Side chain swaps in a nanobody against a BRO family domain

An arginine sits on a strand of this target, the N-terminal domain of a bacterial BRO family protein. It is long and positively charged, and a lysine, a methionine and an aspartate follow it, putting both charges and a greasy side chain within one short stretch.

The target sequence: MAKKEVITYSQQTFENIKHTDENGTEFWYARELQKALEYTEYGKFLPVIKKAIEACRKTGFDEGNHFAHVSEMVNIGSGAERKMDSYKLSRYACYLIVMNGDPRKEVIALGQTYFAVKTRQNEI

The starting nanobody: QVQLVETGGGLVQPGGSLRLSCTASGFTFDVYAMNWVRQAPGKGLEWLSGITGVRGRAYYADSVKGRFTISRDNAKNTLYLQMNSLQPDDTAVYFCAKDRLPGGSIDFSPMYFDYWGQGTQVTVSS

A model of the two together, with the target as the first chain:
Amino acid sequence: MAKKEVITYSQQTFENIKHTDENGTEFWYARELQKALEYTEYGKFLPVIKKAIEACRKTGFDEGNHFAHVSEMVNIGSGAERKMDSYKLSRYACYLIVMNGDPRKEVIALGQTYFAVKTRQNEI
Amino acid sequence: QVQLVETGGGLVQPGGSLRLSCTASGFTFDVYAMNWVRQAPGKGLEWLSGITGVRGRAYYADSVKGRFTISRDNAKNTLYLQMNSLQPDDTAVYFCAKDRLPGGSIDFSPMYFDYWGQGTQVTVSS
């Protein structure tokens, strides 16, 4: 697969799971980002989120605006659902997550490009 | 192998305080919600408090809200329960329990806990 084709495909994936609130602010759900970054277990993804939260805190940014807590219903098998704590992630939060992700994963590198480019555009 | 070990129980007079500890091993402690549950003599299980992983959000049953404080030290893999203003009806075996799913739950029920400690006895009596 050519480099340009891989980048375009990955950008479409991250764009397809982007959500917009009533004020036009973009956000991502943690469990959808988990799947896009090819983490098969949420328990393996949560340590990456924790590192991103710590990085956000150390830079003096308000982590609450970037890693907002939400409740969502999660399938636990056989059609059963359970109410679980989860996250709504800003673009900046997603950027910090991919910067703390497994660098051996190709999708992590592509996510870094996607979120970094849009982050600079949104800051202007 | 997952292990949970409670300590800090004992005999205390009414109005007194105790601090329970639960040391965990065999799993990634800081990504799982942890819980305190008690069982009074001849009674069923009563969920008391839970604390989520990662950010450590605390939740309480109405029966203990304001008197009990749950906390965790992820660096020491230890869960705590500070119990104040103890009364005779707080007499029970107190269990530390792990939620079976990573993250945090705001839907707390003992049916969701996959590993339990042996329990520690708390007796509130004159």

All structures and binding outcomes here were computed, not measured. Each variant was made from the best design so far, called the parent. Numbering runs sequentially along each chain, with no antibody scheme.

The first variant, D30R+Y112D, reversed a charge in the binder's CDR1 loop and put an acid in CDR3. The starting design had no reliable pose, so neither old residue had known contacts. The variant was probably a weaker binder than its parent. Its pose was also uncertain, leaving the result unexplained.

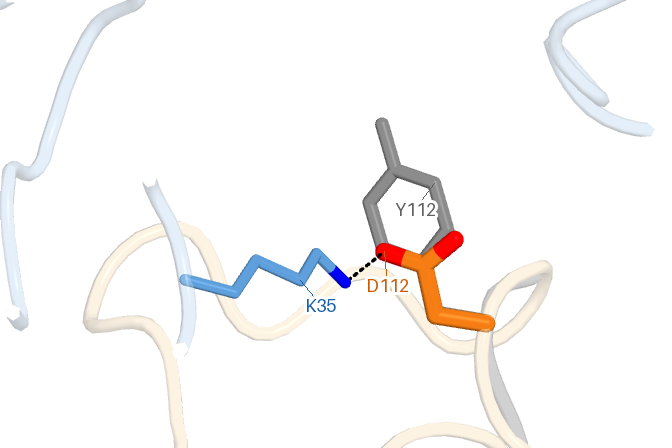
Y112D near target K35, with the old binder laid onto the new pose, the old side chain gray, the new one orange and target residues blue. Throughout, dashed lines are the polar contacts of just the one model drawn; only those that persist from model to model count as bonds in the text.

D107F+Y112R replaced an acid and an aromatic ring in CDR3, again with no known partners. It lost to the parent on predicted affinity, and no dependable interface emerged to show why.

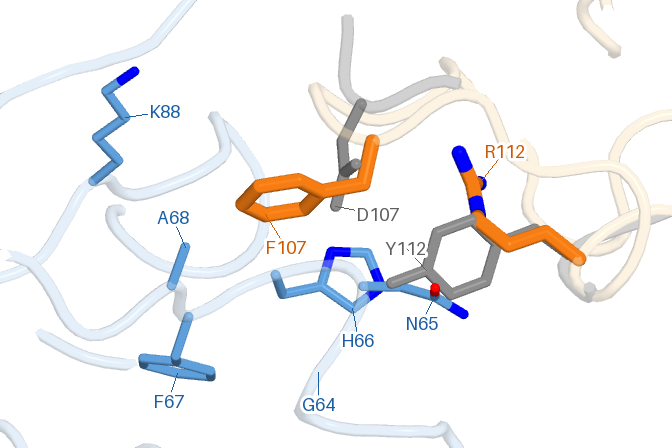
D107F+Y112R near target H66, F67 and K88, with the old binder laid onto the new pose.

G104N+S105K enlarged two small CDR3 residues whose contacts were undefined. It appeared to impair modelled binding. Losing glycine can restrict a loop, but there was no trustworthy pose to check this against.

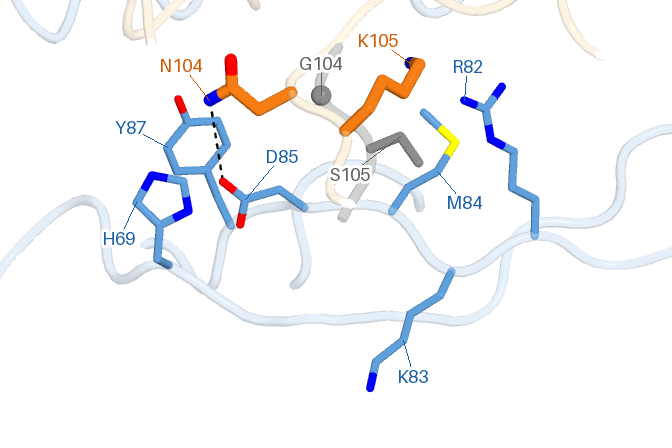
G104N+S105K near target R82, K83, M84 and D85.

L101E+P102I+S105E added two acids to the same unplaced loop and removed a proline. Predicted association seemed to deteriorate, and the complex stayed too uncertain to interpret.

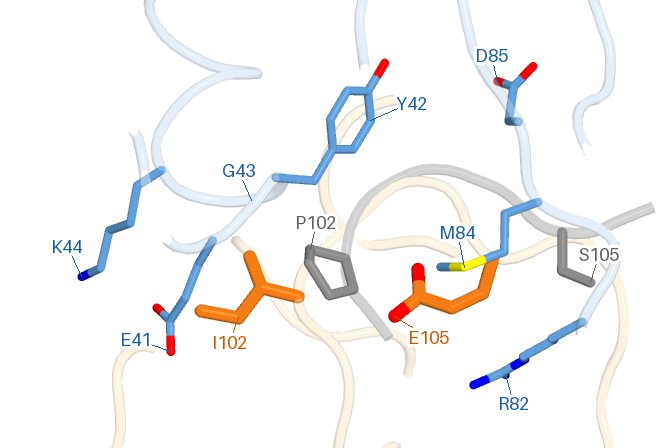
P102I and S105E near target Y42, K44, R82 and D85.

V31I+I106V added a carbon in CDR1 and removed one in CDR3, at positions without established contacts. This variant was predicted to be the stronger binder and became the parent. It had a credible pose: binder I31 rested against target G43 and L46 on a helix, and binder V106 against target K83. Isoleucine may have better filled the space over the glycine, though neither swap was tested alone.

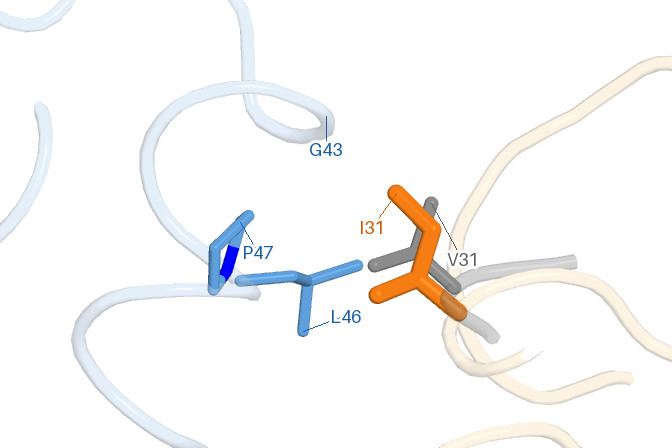
V31I beside target G43, L46 and P47.

R55T+S105K changed two hydrogen-bonding residues. In CDR2, R55 had bonded to the backbone of target F67 and lain against F67 and Y87, while binder S105 had bonded to target R82. The variant lost heavily on predicted affinity and could not be placed reliably. Threonine probably lacked the reach, and lysine may have been repelled by the target's arginine.

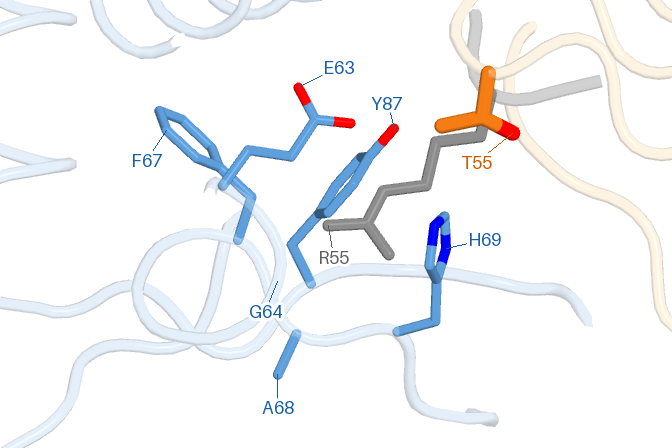
R55T near target E63, F67, H69 and Y87.

R55G+V106P+M111E removed that same CDR2 arginine, the valine against target K83, and a CDR3 methionine with no consistent partner. It appeared to improve modelled binding, and all three swaps were carried forward. Binder G55 only grazed target Y87, and binder D30 left target K50. However, binder P106 met target K83 and M84, and binder S105 gained hydrogen bonds to target D85 and the K83 backbone. Proline may have stiffened CDR3 in a shape that suited the strand, outweighing the losses.

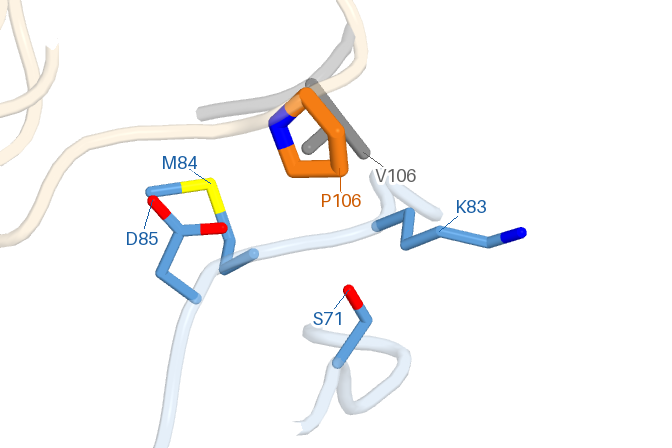
V106P beside target S71, K83, M84 and D85.

T52R+G103F+S105R enlarged three small residues. Binder T52 in CDR2 had brushed target D85, binder G103 had brushed target Y42, L46 and D85, and binder S105 had bonded to target R82, K83 and D85. Predicted association deteriorated sharply, with no clear pose remaining. There was probably too little room for so much bulk.

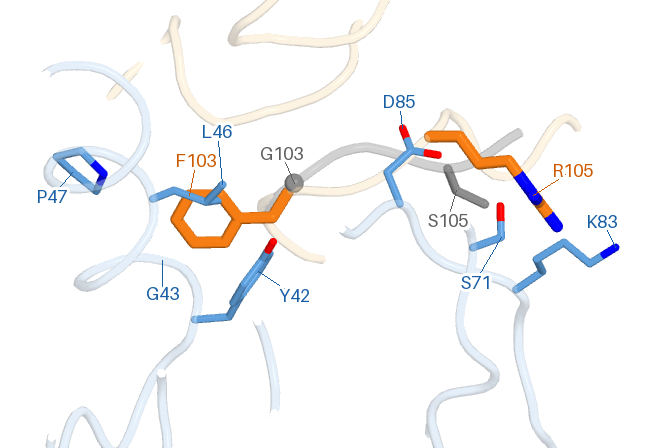
G103F and S105R laid onto the parent's pose, near target Y42, L46, K83 and D85.

G104A+P106E+D107Y altered the stretch lying along the strand. Binder G104 had bonded backbone to backbone with target D85, while the proline had touched target K83 and M84, and the aspartate target R82. The variant was expected to be a much weaker binder. New contacts did form, including a salt bridge from binder E106 to target K83, but binder G103 took over the backbone bond and S105 lost its earlier bonding pattern. The loop had apparently shifted, at a cost that new salt bridges did not repay.

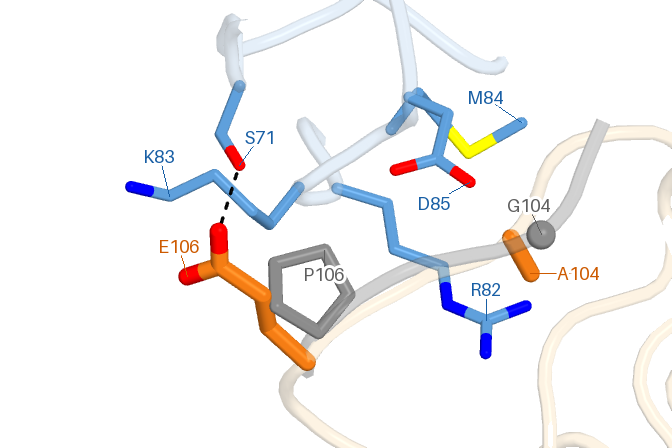
G104A and P106E near target S71, K83 and D85.

I31F+Y59R+D99P changed all three loops. The isoleucine had sat on the target helix, the CDR2 tyrosine had skimmed target H69 and D85, and the CDR3 aspartate had formed a salt bridge with target R82. The variant lost badly on computed affinity and had no settled pose. Removing the charge pair or crowding the helix could each have contributed.

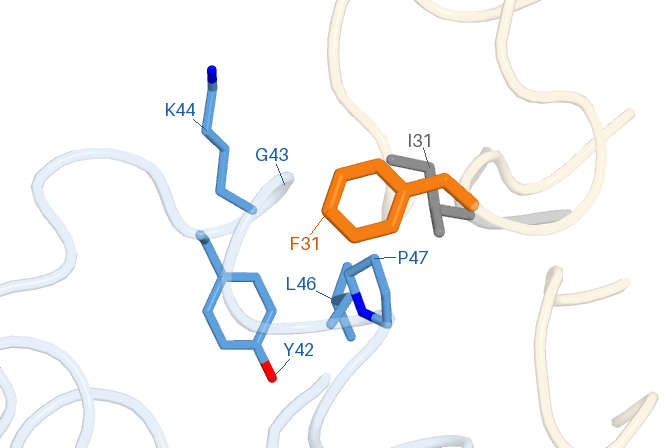
I31F laid onto the parent's pose, beside target G43, L46 and P47.

P106S+D107W replaced the proline against target K83 and M84 and the aspartate whose backbone bonded to target R82. It appeared to impair predicted binding. Binder S106 bonded to target S71, but the tryptophan found no steady partner, and binder S105 lost its bonds to target R82 and D85. A looser loop may have been responsible.

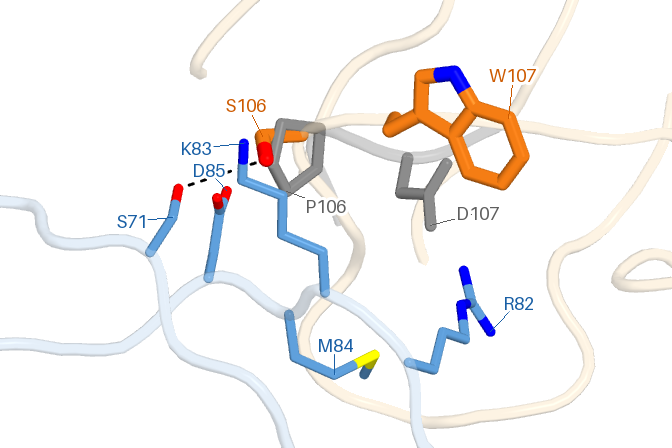
P106S+D107W near target S71, R82 and K83.

D99Q+G104K+P106Y changed the residues that paired with target R82, bonded to D85 and leaned on K83 and M84. Modelled association deteriorated greatly, and the pose became uncertain. Removing an acid while adding a lysine probably suited this basic stretch poorly.

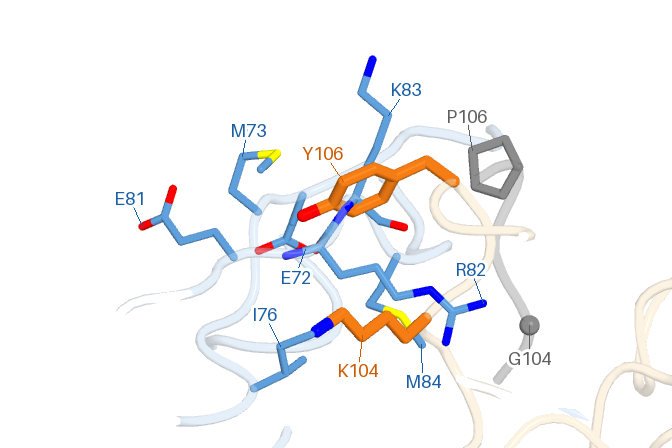
G104K and P106Y laid onto the parent's pose, near target M73, R82, K83 and M84.

L101F+Y112P swapped the CDR3 leucine against target M84 and the tyrosine against target R82. This was predicted to be a far weaker binder, with no dependable pose. Proline could not offer arginine a broad ring to lie on, and phenylalanine may have fitted the leucine's space poorly.

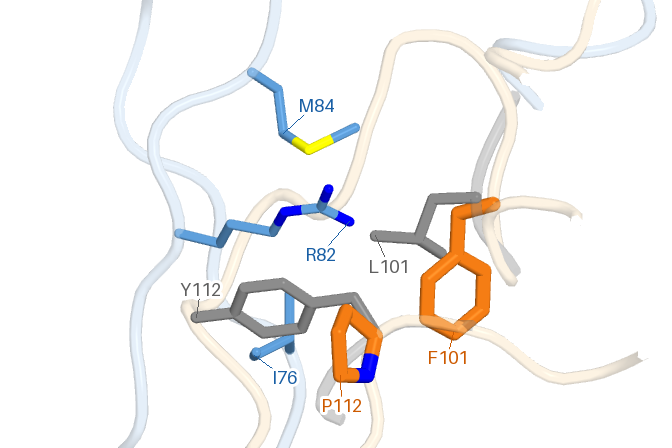
L101F+Y112P laid onto the parent's pose, near target I76, R82 and M84.

Y59F+D99S+Y112W changed a light contact with target H69 and D85, along with two partners of target R82. It lost by a wide margin on predicted affinity, leaving no clear interface. Since both rings stayed aromatic, the missing acid was a plausible cause, although tryptophan's size could also have mattered.

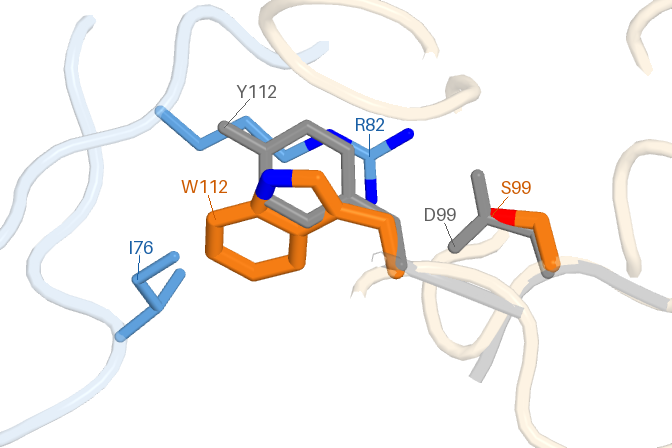
D99S and Y112W laid onto the parent's pose, beside target I76 and R82.

P102E+G104P replaced the proline resting on target G43 and the glycine bonded to target D85. It appeared to impair modelled binding severely, and the pose was unreliable. Proline lacks a backbone NH and allows few conformations, so it probably could not stand in for that glycine.

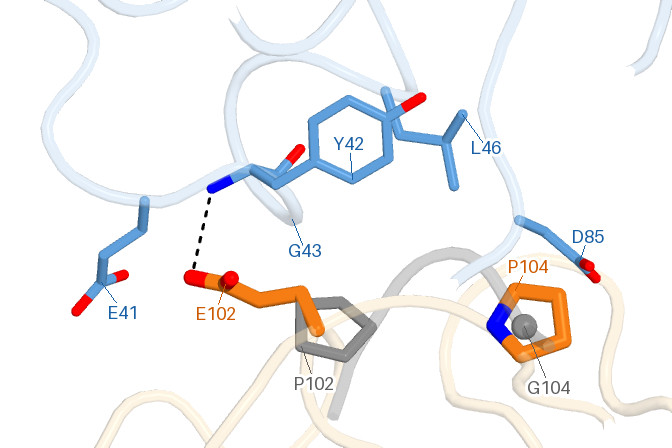
P102E+G104P near target Y42, G43 and D85.

D107W+Y112Q changed two residues that lay against target R82. Predicted association fell steeply, and the binder had no convincing placement. Disturbing both probably left the arginine poorly supported.

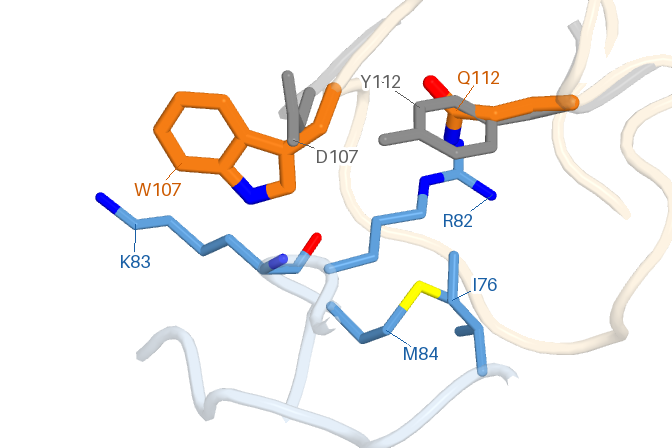
D107W+Y112Q laid onto the parent's pose, near target I76, R82 and K83.

G55R+S105G+P106I restored two starting residues and removed the serine's side chain. The glycine had only grazed target Y87, the serine had bonded along the strand, and the proline had touched target K83 and M84. The variant was predicted to be the stronger binder and became the parent. Binder R55 formed a salt bridge with target E63, bonded to the F67 backbone and lay against I53, H69 and Y87. Binder I106 bonded backbone to backbone with target K83, and binder D107 formed a salt bridge with target R82. Glycine at 105 touched little itself, but may have let its neighbours settle.

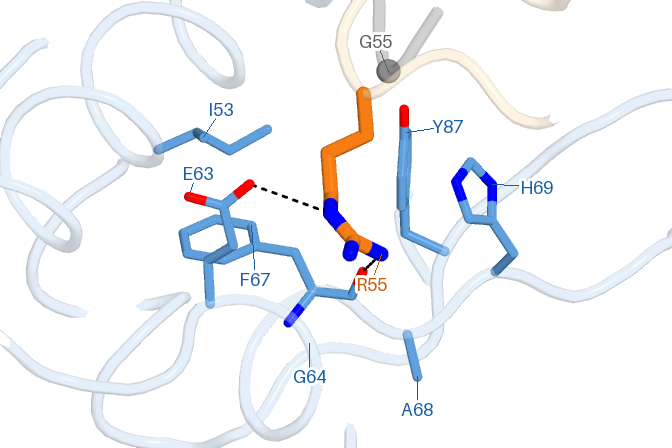
G55R among target I53, E63, F67, H69 and Y87.

R57L+I106E+Y112K replaced a CDR2 arginine against target H69, the isoleucine against target S71, K83 and D85, and the tyrosine against target R82. It lost heavily on predicted affinity and had no reliable pose. Lysine beside target R82 and glutamate near target D85 may both have met repulsion.

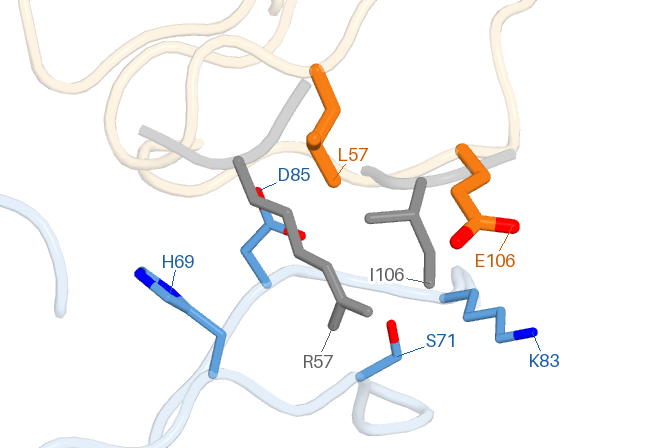
R57L and I106E near target H69, S71, K83 and D85.

The best design overall was therefore the G55R+S105G+P106I variant. It differed from the start by V31I+S105G+M111E, had a confidently modelled interface and was predicted to bind far better.

Its sequence: QVQLVETGGGLVQPGGSLRLSCTASGFTFDIYAMNWVRQAPGKGLEWLSGITGVRGRAYYADSVKGRFTISRDNAKNTLYLQMNSLQPDDTAVYFCAKDRLPGGGIDFSPEYFDYWGQGTQVTVSS

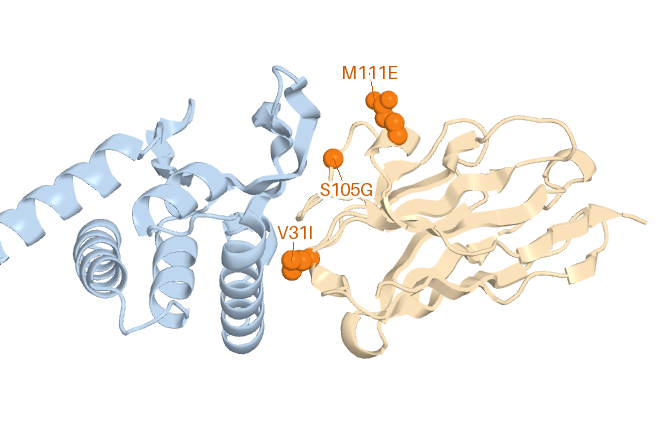
The final complex, with the target pale blue, the binder pale orange and side chains that differ from the start as orange spheres.

The predictions favored a binder that surrounded target R82 with acids at 99 and 107 and a tyrosine at 112. Along the same strand, they favored backbone bonds from binder G104 and I106 to target D85 and K83, a small residue at 105, and leucine at 101 against target I76 and M84. Binder I31, V54 and P102 covered the helix with modest nonpolar side chains, while binder D30 paired with target K50. Arginine at 55 reached target E63 in the best design, although an earlier parent managed with glycine.

Variants fared worse in the predictions when they removed binder D99 or Y112, replaced G104, put a long charged residue at 105, or put an aromatic ring at 107. Because every swap came with others, these preferences are inferences from combinations.